The target is an At3g16010-like pentatricopeptide repeat-containing protein from lamiids, possibly a single domain of it.

Target sequence: MILMLGKSSNIEMAEQLFGEIEKEVLWPDTRTYTAVIGAYFRVKMIEKAMESYESMKGSGCVPDKLTFRILIKNLQKAGEKELIATVKKDCLSYIEYPEKFLEEVEKTYPKRRLLNVV

The site includes the loop around target W27 and P28, helical residues such as Y33, Y40 and E51 to S59, the loop at G60, and the stretch from L92 to E96. The binder is an antibody Fv, numbered sequentially along each chain.

Starting heavy and light chains: VH: EVQLVESGAEVKKPGASVKVSCKASGYTFTSYILHWVRQAPGQRLEWMGWIDIHLNLQKYSQKFQDRVTITRDTSASTAYMELSSLRSEDTAIYYCARLEVKLKKGKKGQTAIFLAYWGQGTLVTVSS VL: QSALTQPASVSGSPGQSITISCTGTSSDVGKLPNVSWFQQHPGKAPKLMLYDVSKRPSGVSSRFSGSKSGNTASLTISGLQAEDEADYYCSSLASGMRFVFGGGTKLTVL

Structure prediction before any mutation:
């Protein structure tokens, strides 16, 4: 319910994604929740993205590497240092070799941006 | 503290519908799945379905899917179970229960999943 | 056709130990994923006694213990007391977050 911040193209894209998820999903899984989290970050609804992450855990949908990559990179862009620390602590419980994973996620490297839409 | 408070007992005639409510408190309502389970007199517990409150998605038992509807009102922190076309064999206590998910010690990402918190139950009696 | 089979009843005397079995018989729950045990006194909602085979929620006596071997889970109650007289149900978690319950076991304390 947050805050349509007046960014109509981002809002429209998030609404389309939710509509497709509702039509195709028989029950929630990790991919469903990861897509919802990404959609909320795309429209800059950080609080809703984090609510979706908590619901993911409460629904028995196990966060995976893609989930944490989306969380960490978007929280870094938003400057949300305390949320990043919380998410990194969770990585210790969910990811094998979490130190290596976190090192890889935090590396910045130039990539072609043609496919950076997730 | 987590509480699930259900609506009061109901008496219905065959063919009618009943809607049982489950009001949640003491936790973030939208972060959890709620299950509905019934128990006819002297019978086992029988799973009816669940709702993911956050996504507003439901799954129903095959036995009940043609007659059960599970909904929620997030502003009231309340879930509902409606059973239509009631028969005498639908006489039962209807429970809501909250899913709990805990991480296990040991291997990463392993979880324990169980029904920790139950409503007090709603007796629905279907008689002529 | 219960996918989880329990004995209909068991009995014991105060101070004794008793064990209630729960056997998975279907492909969906035959390996007993996420076994839980519930105690139910007459007129009351089920109370969770064990989850994940053997883990006790806060407030549940260490007299209640659980194990699993093959397709069979067991609830053991040691130091049997009168208030343990109740119905006991096992449950397992099938695909799609669907809970399956056993038929229940009536425990009588003599």
């Amino acid at each position: 319910m947050i805050l349509m911040l007046g960014k109509s193209s981002n809002i429209e894209m998030a609404e389309q994604l939710f509509g497709e998820i509702e039509k195709e999903v028989l029950w929630p899984d990790t991919r469903t929740y990861t897509a919802v989290i990404g959609a909320y970050f795309r429209v800059k609804m950080i609080e809703k993205a984090m609510e979706s992450y908590e619901s993911m855990k409460g629904s028995g949908c196990v966060p995976d590497k893609l989930t944490f990559r989306i969380l960490i990179k978007n929280l870094q862009k938003a400057g949300e240092k305390e949320l990043i620390a919380t998410v990194k602590k969770d990585c210790l419980s969910y990811i094998e070799y979490p130190e290596k994973f976190l090192e890889e996620v935090e590396k910045t490297y130039p990539k072609r941006r043609l496919l950076n839409v997730v | 503290e987590v509480q699930l408070v259900e609506s009061g007992a109901e008496v219905k005639k065959p063919g009618a519908s009943v809607k049982v409510s489950c009001k949640a408190s003491g936790y973030t309502f939208t972060s959890y799945i709620l299950h509905w389970v019934r128990q006819a007199p002297g019978q086992r517990l029988e799973w009816m379905g669940w709702i993911d409150i956050h996504l507003n998605l439901q799954k129903y038992s095959q036995k009940f899917q043609d007659r059960v509807t599970i909904t929620r009102d997030t502003s009231a922190s309340t879930a509902y179970m409606e059973l239509s076309s009631l028969r005498s064999e639908d006489t039962a206590i209807y429970y809501c229960a909250r899913l709990e998910v805990k991480l296990k010690k040991g291997k990463k990402g392993q979880t324990a999943i169980f029904l920790a918190y139950w409503g007090q139950g709603t007796l629905v009696t279907v008689s002529s | 056709q219960s996918a989880l089979t329990q004995p209909a009843s068991v009995s014991g005397s105060p101070g004794q130990s008793i064990t209630i079995s729960c056997t998975g018989t279907s492909s969906d729950v035959g390996k007993l994923p996420n076994v839980s045990w519930f105690q139910q006194h007459p007129g009351k909602a089920p109370k969770l006694m064990l989850y994940d085979v053997s883990k006790r929620p806060s407030g549940v006596s260490s007299r209640f213990s659980g194990s699993k071997s093959g397709n069979t889970a067991s609830l053991t109650i040691s130091g049997l007391q009168a208030e343990d007289e109740a119905d006991y149900y096992c449950s397992s978690l099938a695909s799609g977050m669907r809970f399956v319950f056993g038929g229940g076991t009536k425990l009588t304390v003599l």

All structures and outcomes here are computed, and none rests on measurement. Each variant is built on and compared with the current lead, initially the starting design.

## Heavy V101M

Following heavy V101M, the target is predicted to be bound far more weakly. The CDR-H3 valine rests against target G58 and G60, whereas the variant has no reliable pose. Glycines let a partner come close to the backbone, so methionine may be too long here.

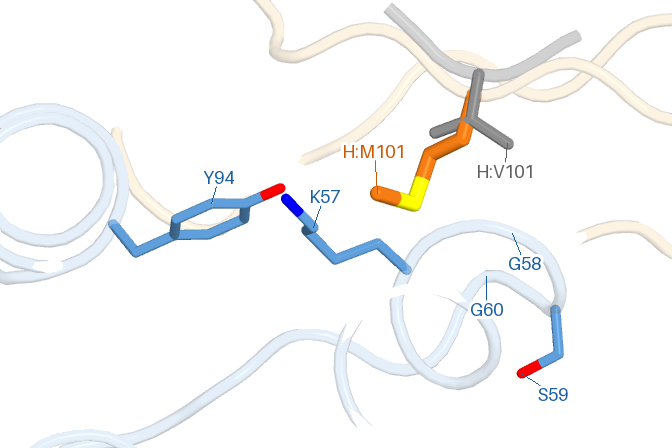
Heavy V101M near target G58, G60 and Y94, with the old side chain gray, the new one orange and target residues blue. These views use one predicted model apiece and draw its polar contacts as dashes; the text goes by what most predictions agree on, which may be fewer bonds.

## Heavy D52R, L103S and G109Y

The predicted effect of heavy D52R, L103S and G109Y is much weaker binding. In the current lead, heavy D52 in CDR-H2 hydrogen-bonds to target Y33 and S59. In CDR-H3, heavy L103 lies against target Y94, and heavy G109 pairs its backbone with that of target S93. The variant cannot be placed confidently, and no single substitution can be blamed.

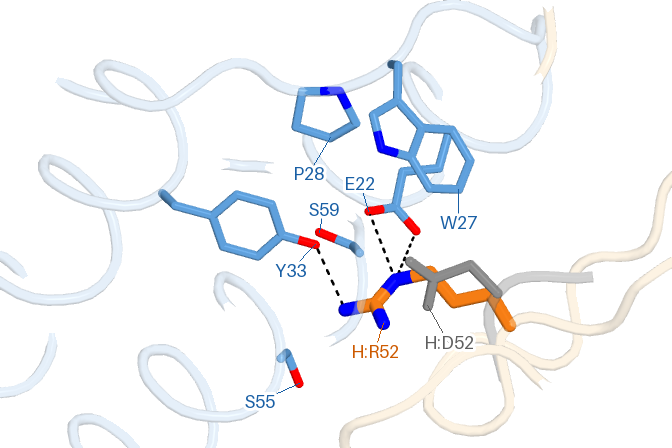
Heavy D52R near target Y33, S55 and S59.

## Heavy I33F

Relative to the current lead, heavy I33F is predicted to strongly disfavor complex formation. The CDR-H1 isoleucine contacts target S59. Phenylalanine yields no dependable pose, so the contacts leave the loss unexplained.

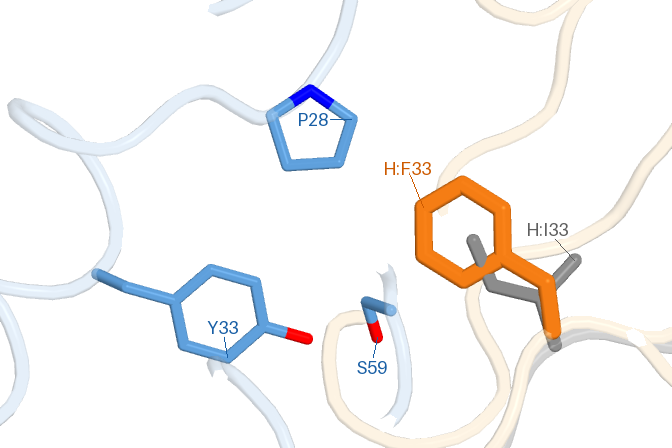
Heavy I33F near target P28, Y33 and S59.

## Heavy V101E, K108N and G109W

With heavy V101E, K108N and G109W, the binder is expected to bind far less strongly. Heavy K108 in CDR-H3 hydrogen-bonds to the target L92 backbone and runs along target S93, Y94 and I95. The variant shortens this side chain, puts a charge beside the target glycines and adds bulk at the backbone pairing. Any of these could explain its lack of a credible pose.

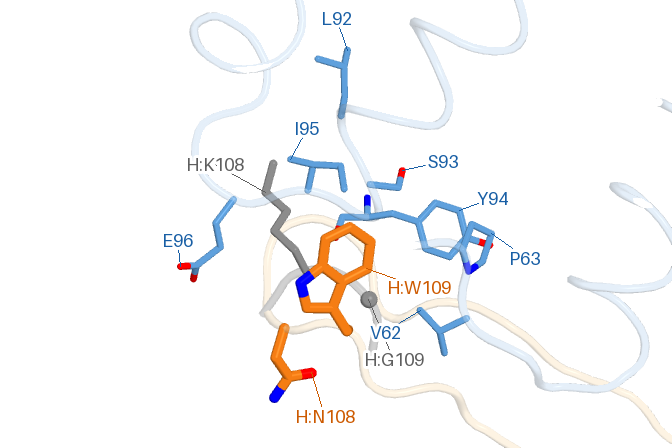
Heavy K108N and G109W near target L92 to E96, with the variant laid onto the earlier design's pose.

## Heavy L103W

Following heavy L103W, modelled binding is far weaker. Leucine meets the ring of target Y94, while tryptophan leaves the pose uncertain. The much larger indole may not fit there, and the starting design remains the current lead.

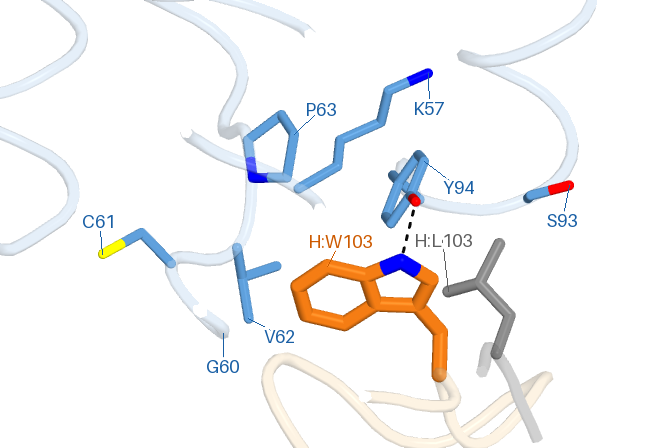
Heavy L103W near target V62, S93 and Y94.

## Heavy I33Y, H54F and L57V

The predicted effect of heavy I33Y, H54F and L57V is stronger binding. In CDR-H2, heavy F54 keeps the histidine's contacts with target E51, S52 and S55, giving up a hydrogen bond to S52 but reaching target Y40. Heavy Y33 still meets target S59, and heavy V57 still meets target P28. Elsewhere, heavy Y32 gains contact with target G58, and heavy D52 loses its bond to target S59.

The gain cannot be assigned to one substitution. Since tyrosine is accommodated at heavy 33, ring size alone is unlikely to explain the phenylalanine result there. This variant becomes the current lead.

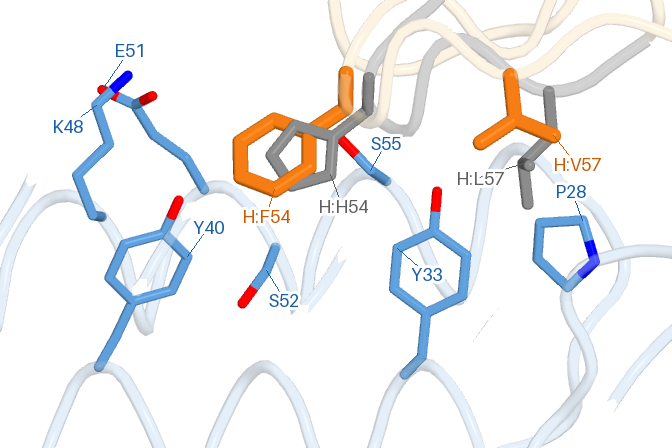
Heavy H54F and L57V near target P28, Y40, E51, S52 and S55.

## Heavy D52N

Relative to the current lead, heavy D52N is predicted to favor complex formation. Asparagine keeps the hydrogen bond to target Y33, and heavy T30 now touches and hydrogen-bonds to target E51. A neutral amide probably costs less to bury than a carboxylate while supplying the same bond. The substitution is carried forward.

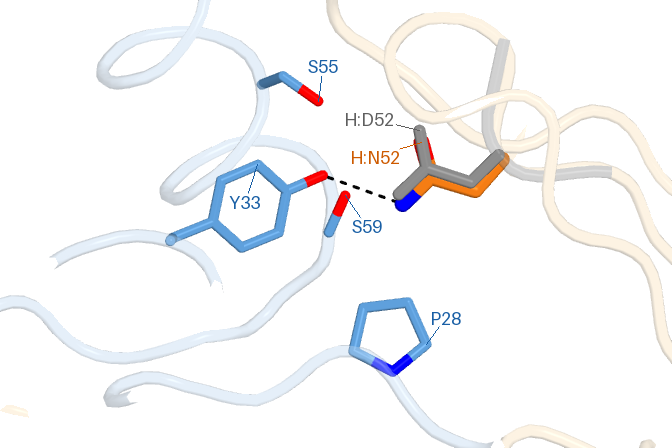
Heavy D52N near target P28, Y33, S55 and S59.

## Heavy V57H, K108R and I113L

With heavy V57H, K108R and I113L, the binder is expected to bind much less strongly. The pose shifts: heavy H57 trades target P28 for G19 and E22, hydrogen-bonding to the latter, and heavy L113 in CDR-H3 moves from grazing target G60 to meeting W27. Heavy Y33 and W50 also reach target E22.

However, heavy R108 has no lasting contact, and heavy T30 loses its bonds to target E51 and S55. The new contacts apparently do not compensate, although the cause of the shift is not isolated.

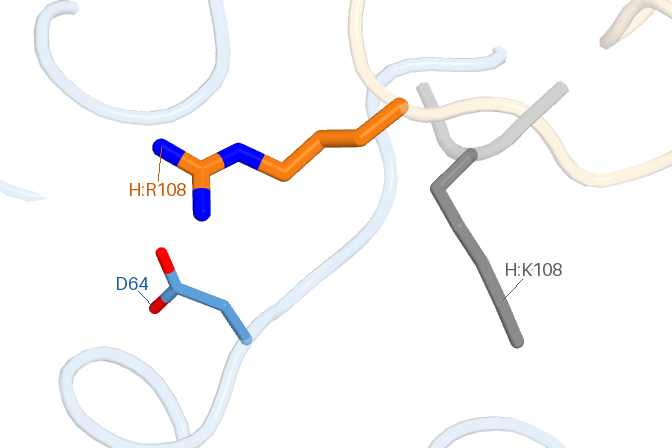
Heavy K108R near target D64, with the old binder laid onto the new pose.

## Heavy Y33N

Following heavy Y33N, the target is predicted to be bound more strongly. Asparagine contacts target S59 as tyrosine did. Heavy S31 gains contact with target E54, while heavy T30 loses its interactions with target E51 and S55. A compact polar residue may suit the serine, though the contacts do not clearly account for the gain. This variant becomes the current lead.

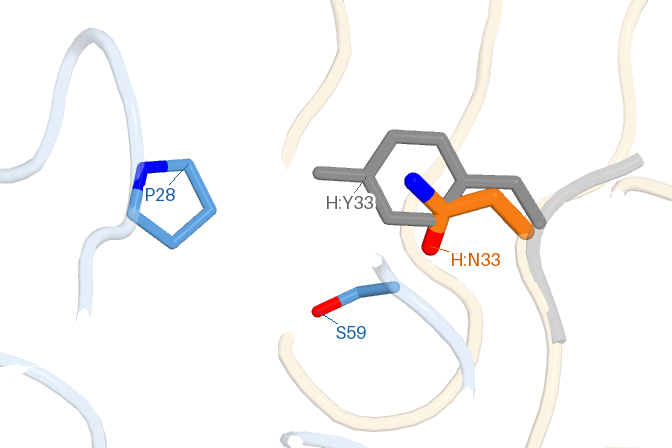
Heavy Y33N near target P28 and S59.

## Heavy S31N

The expected effect of heavy S31N is that binding stays about the same. Both residues touch target E54 from CDR-H1, and the amide appears to add nothing. Serine is retained.

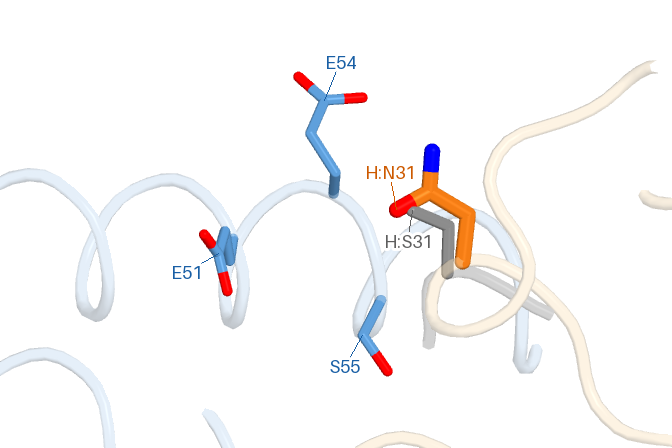
Heavy S31N near target E51, E54 and S55.

## Heavy V57L

Relative to the current lead, heavy V57L seems to leave predicted complex formation essentially unaffected. Valine now only brushes target V25, L26 and P28, whereas leucine lies against target E22 and P28. The fuller contact brings no evident benefit, suggesting a peripheral position, and valine stays.

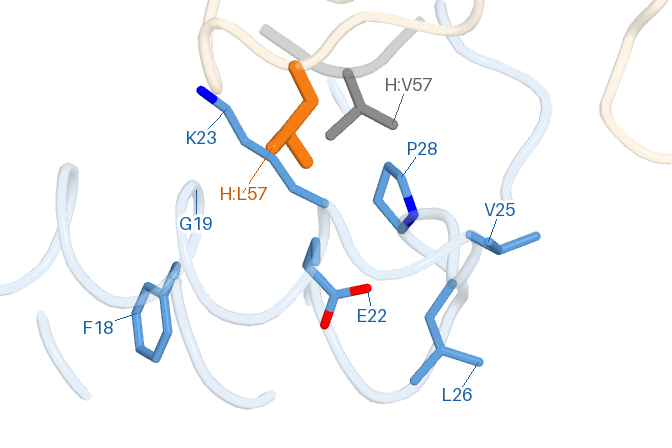
Heavy V57L near target E22, V25, L26 and P28.

## Heavy V101L

With heavy V101L, the binder is expected to bind far less strongly. Leucine keeps contact with target G60 but loses G58. Together with the methionine result, this suggests that hydrophobicity is not enough and that the short, branched shape of valine matters.

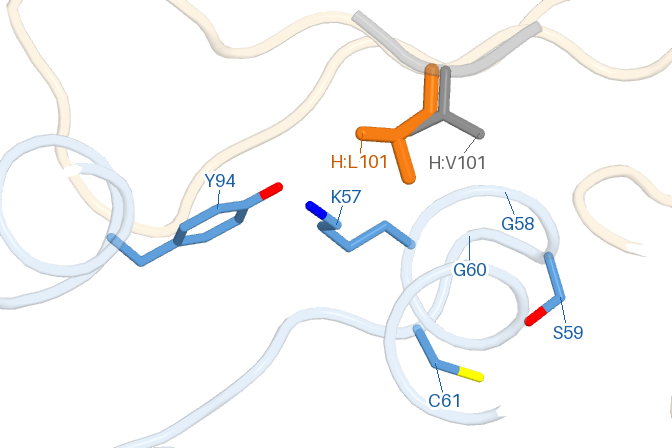
Heavy V101L near target G58, S59, G60 and Y94.

## Heavy N52T, L99A and L103V

Following heavy N52T, L99A and L103V, modelled binding is weaker. Heavy T52 loses the hydrogen bond to target Y33 and only skims it and P28. Heavy A99 in CDR-H3 loses the leucine's contact with target S59, while heavy V103 keeps target Y94 and adds S93.

Heavy N33 switches to hydrogen-bonding with target S59, and heavy K59 bonds to the target L26 backbone, but contacts with target E54 and E96 disappear. The shorter side chains at heavy 52 and 99 are plausible causes, though neither is tested alone.

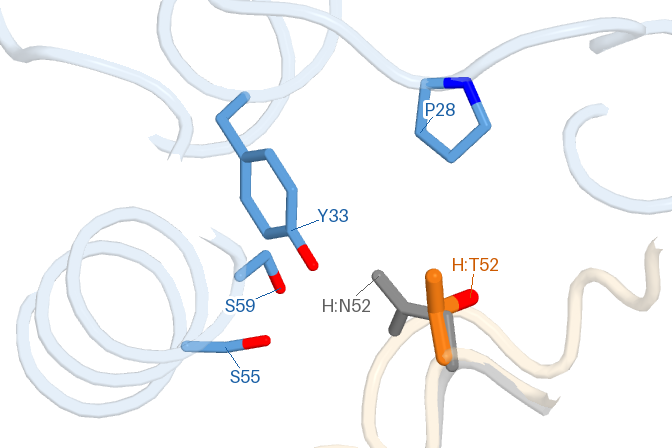
Heavy N52T near target P28, Y33, S55 and S59.

## Heavy F54H

The computed effect of heavy F54H is that binding gets neither stronger nor weaker. Histidine regains the hydrogen bond to target S52, keeps E51 and S55, and gives up Y40. The polar bond and the aromatic contact appear interchangeable in this background. Phenylalanine is retained.

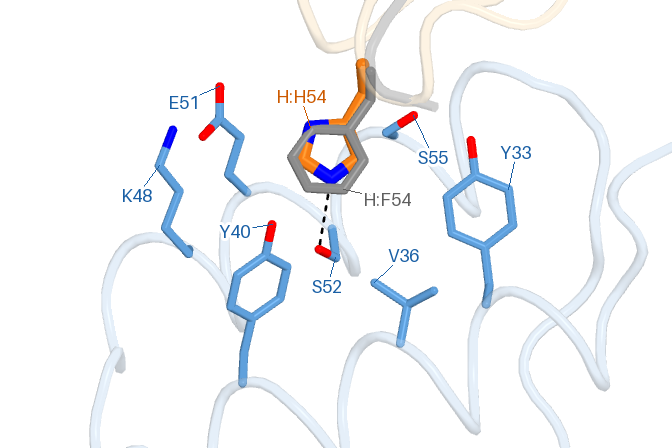
Heavy F54H near target Y40, E51, S52 and S55.

## Heavy L103V

Relative to the current lead, heavy L103V is predicted to leave complex formation about unchanged. Valine keeps target Y94 and adds S93, and heavy K59 bonds to the target L26 backbone. The substitution is not adopted, but its neutrality suggests that the earlier combined loss arises from heavy N52T, L99A or both.

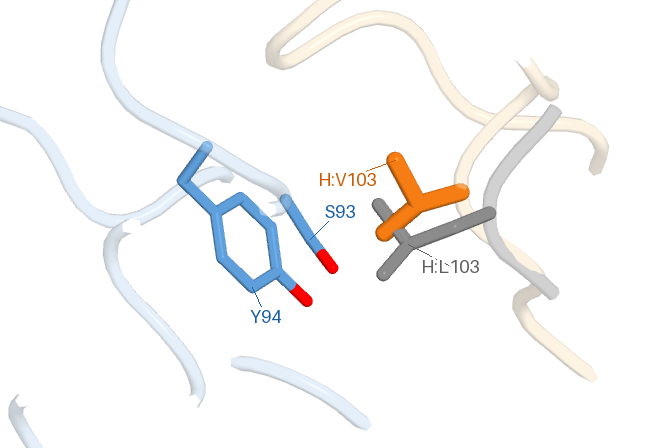
Heavy L103V near target S93 and Y94.

## Final design and target preferences

The best design carries heavy I33N, D52N, H54F and L57V, with the light chain unchanged. It is predicted to bind far better than the starting design, with a confidently modelled interface.

Final heavy and light chains: VH: EVQLVESGAEVKKPGASVKVSCKASGYTFTSYNLHWVRQAPGQRLEWMGWINIFLNVQKYSQKFQDRVTITRDTSASTAYMELSSLRSEDTAIYYCARLEVKLKKGKKGQTAIFLAYWGQGTLVTVSS VL: QSALTQPASVSGSPGQSITISCTGTSSDVGKLPNVSWFQQHPGKAPKLMLYDVSKRPSGVSSRFSGSKSGNTASLTISGLQAEDEADYYCSSLASGMRFVFGGGTKLTVL

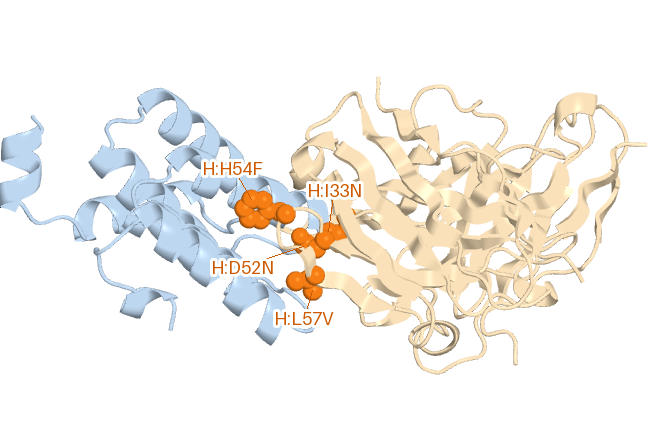
The final complex, with the target pale blue, the binder pale orange and side chains that differ from the start as orange spheres.

The heavy chain carries the interface. The predictions favor asparagine at heavy 33 beside target S59, and a neutral hydrogen-bonding amide at heavy 52 facing target Y33. Heavy 54 accepts phenylalanine or histidine against the helix bearing target S52, while heavy 31 and 57 tolerate conservative changes.

In CDR-H3, the predictions favor valine at heavy 101 against target G58 and G60, and leucine or valine at heavy 103 against target Y94. Heavy L99, K108 and G109 are sensible to keep, although they are changed only in combinations. The clearest choices to avoid are longer side chains at heavy 101, tryptophan at heavy 103 and phenylalanine at heavy 33.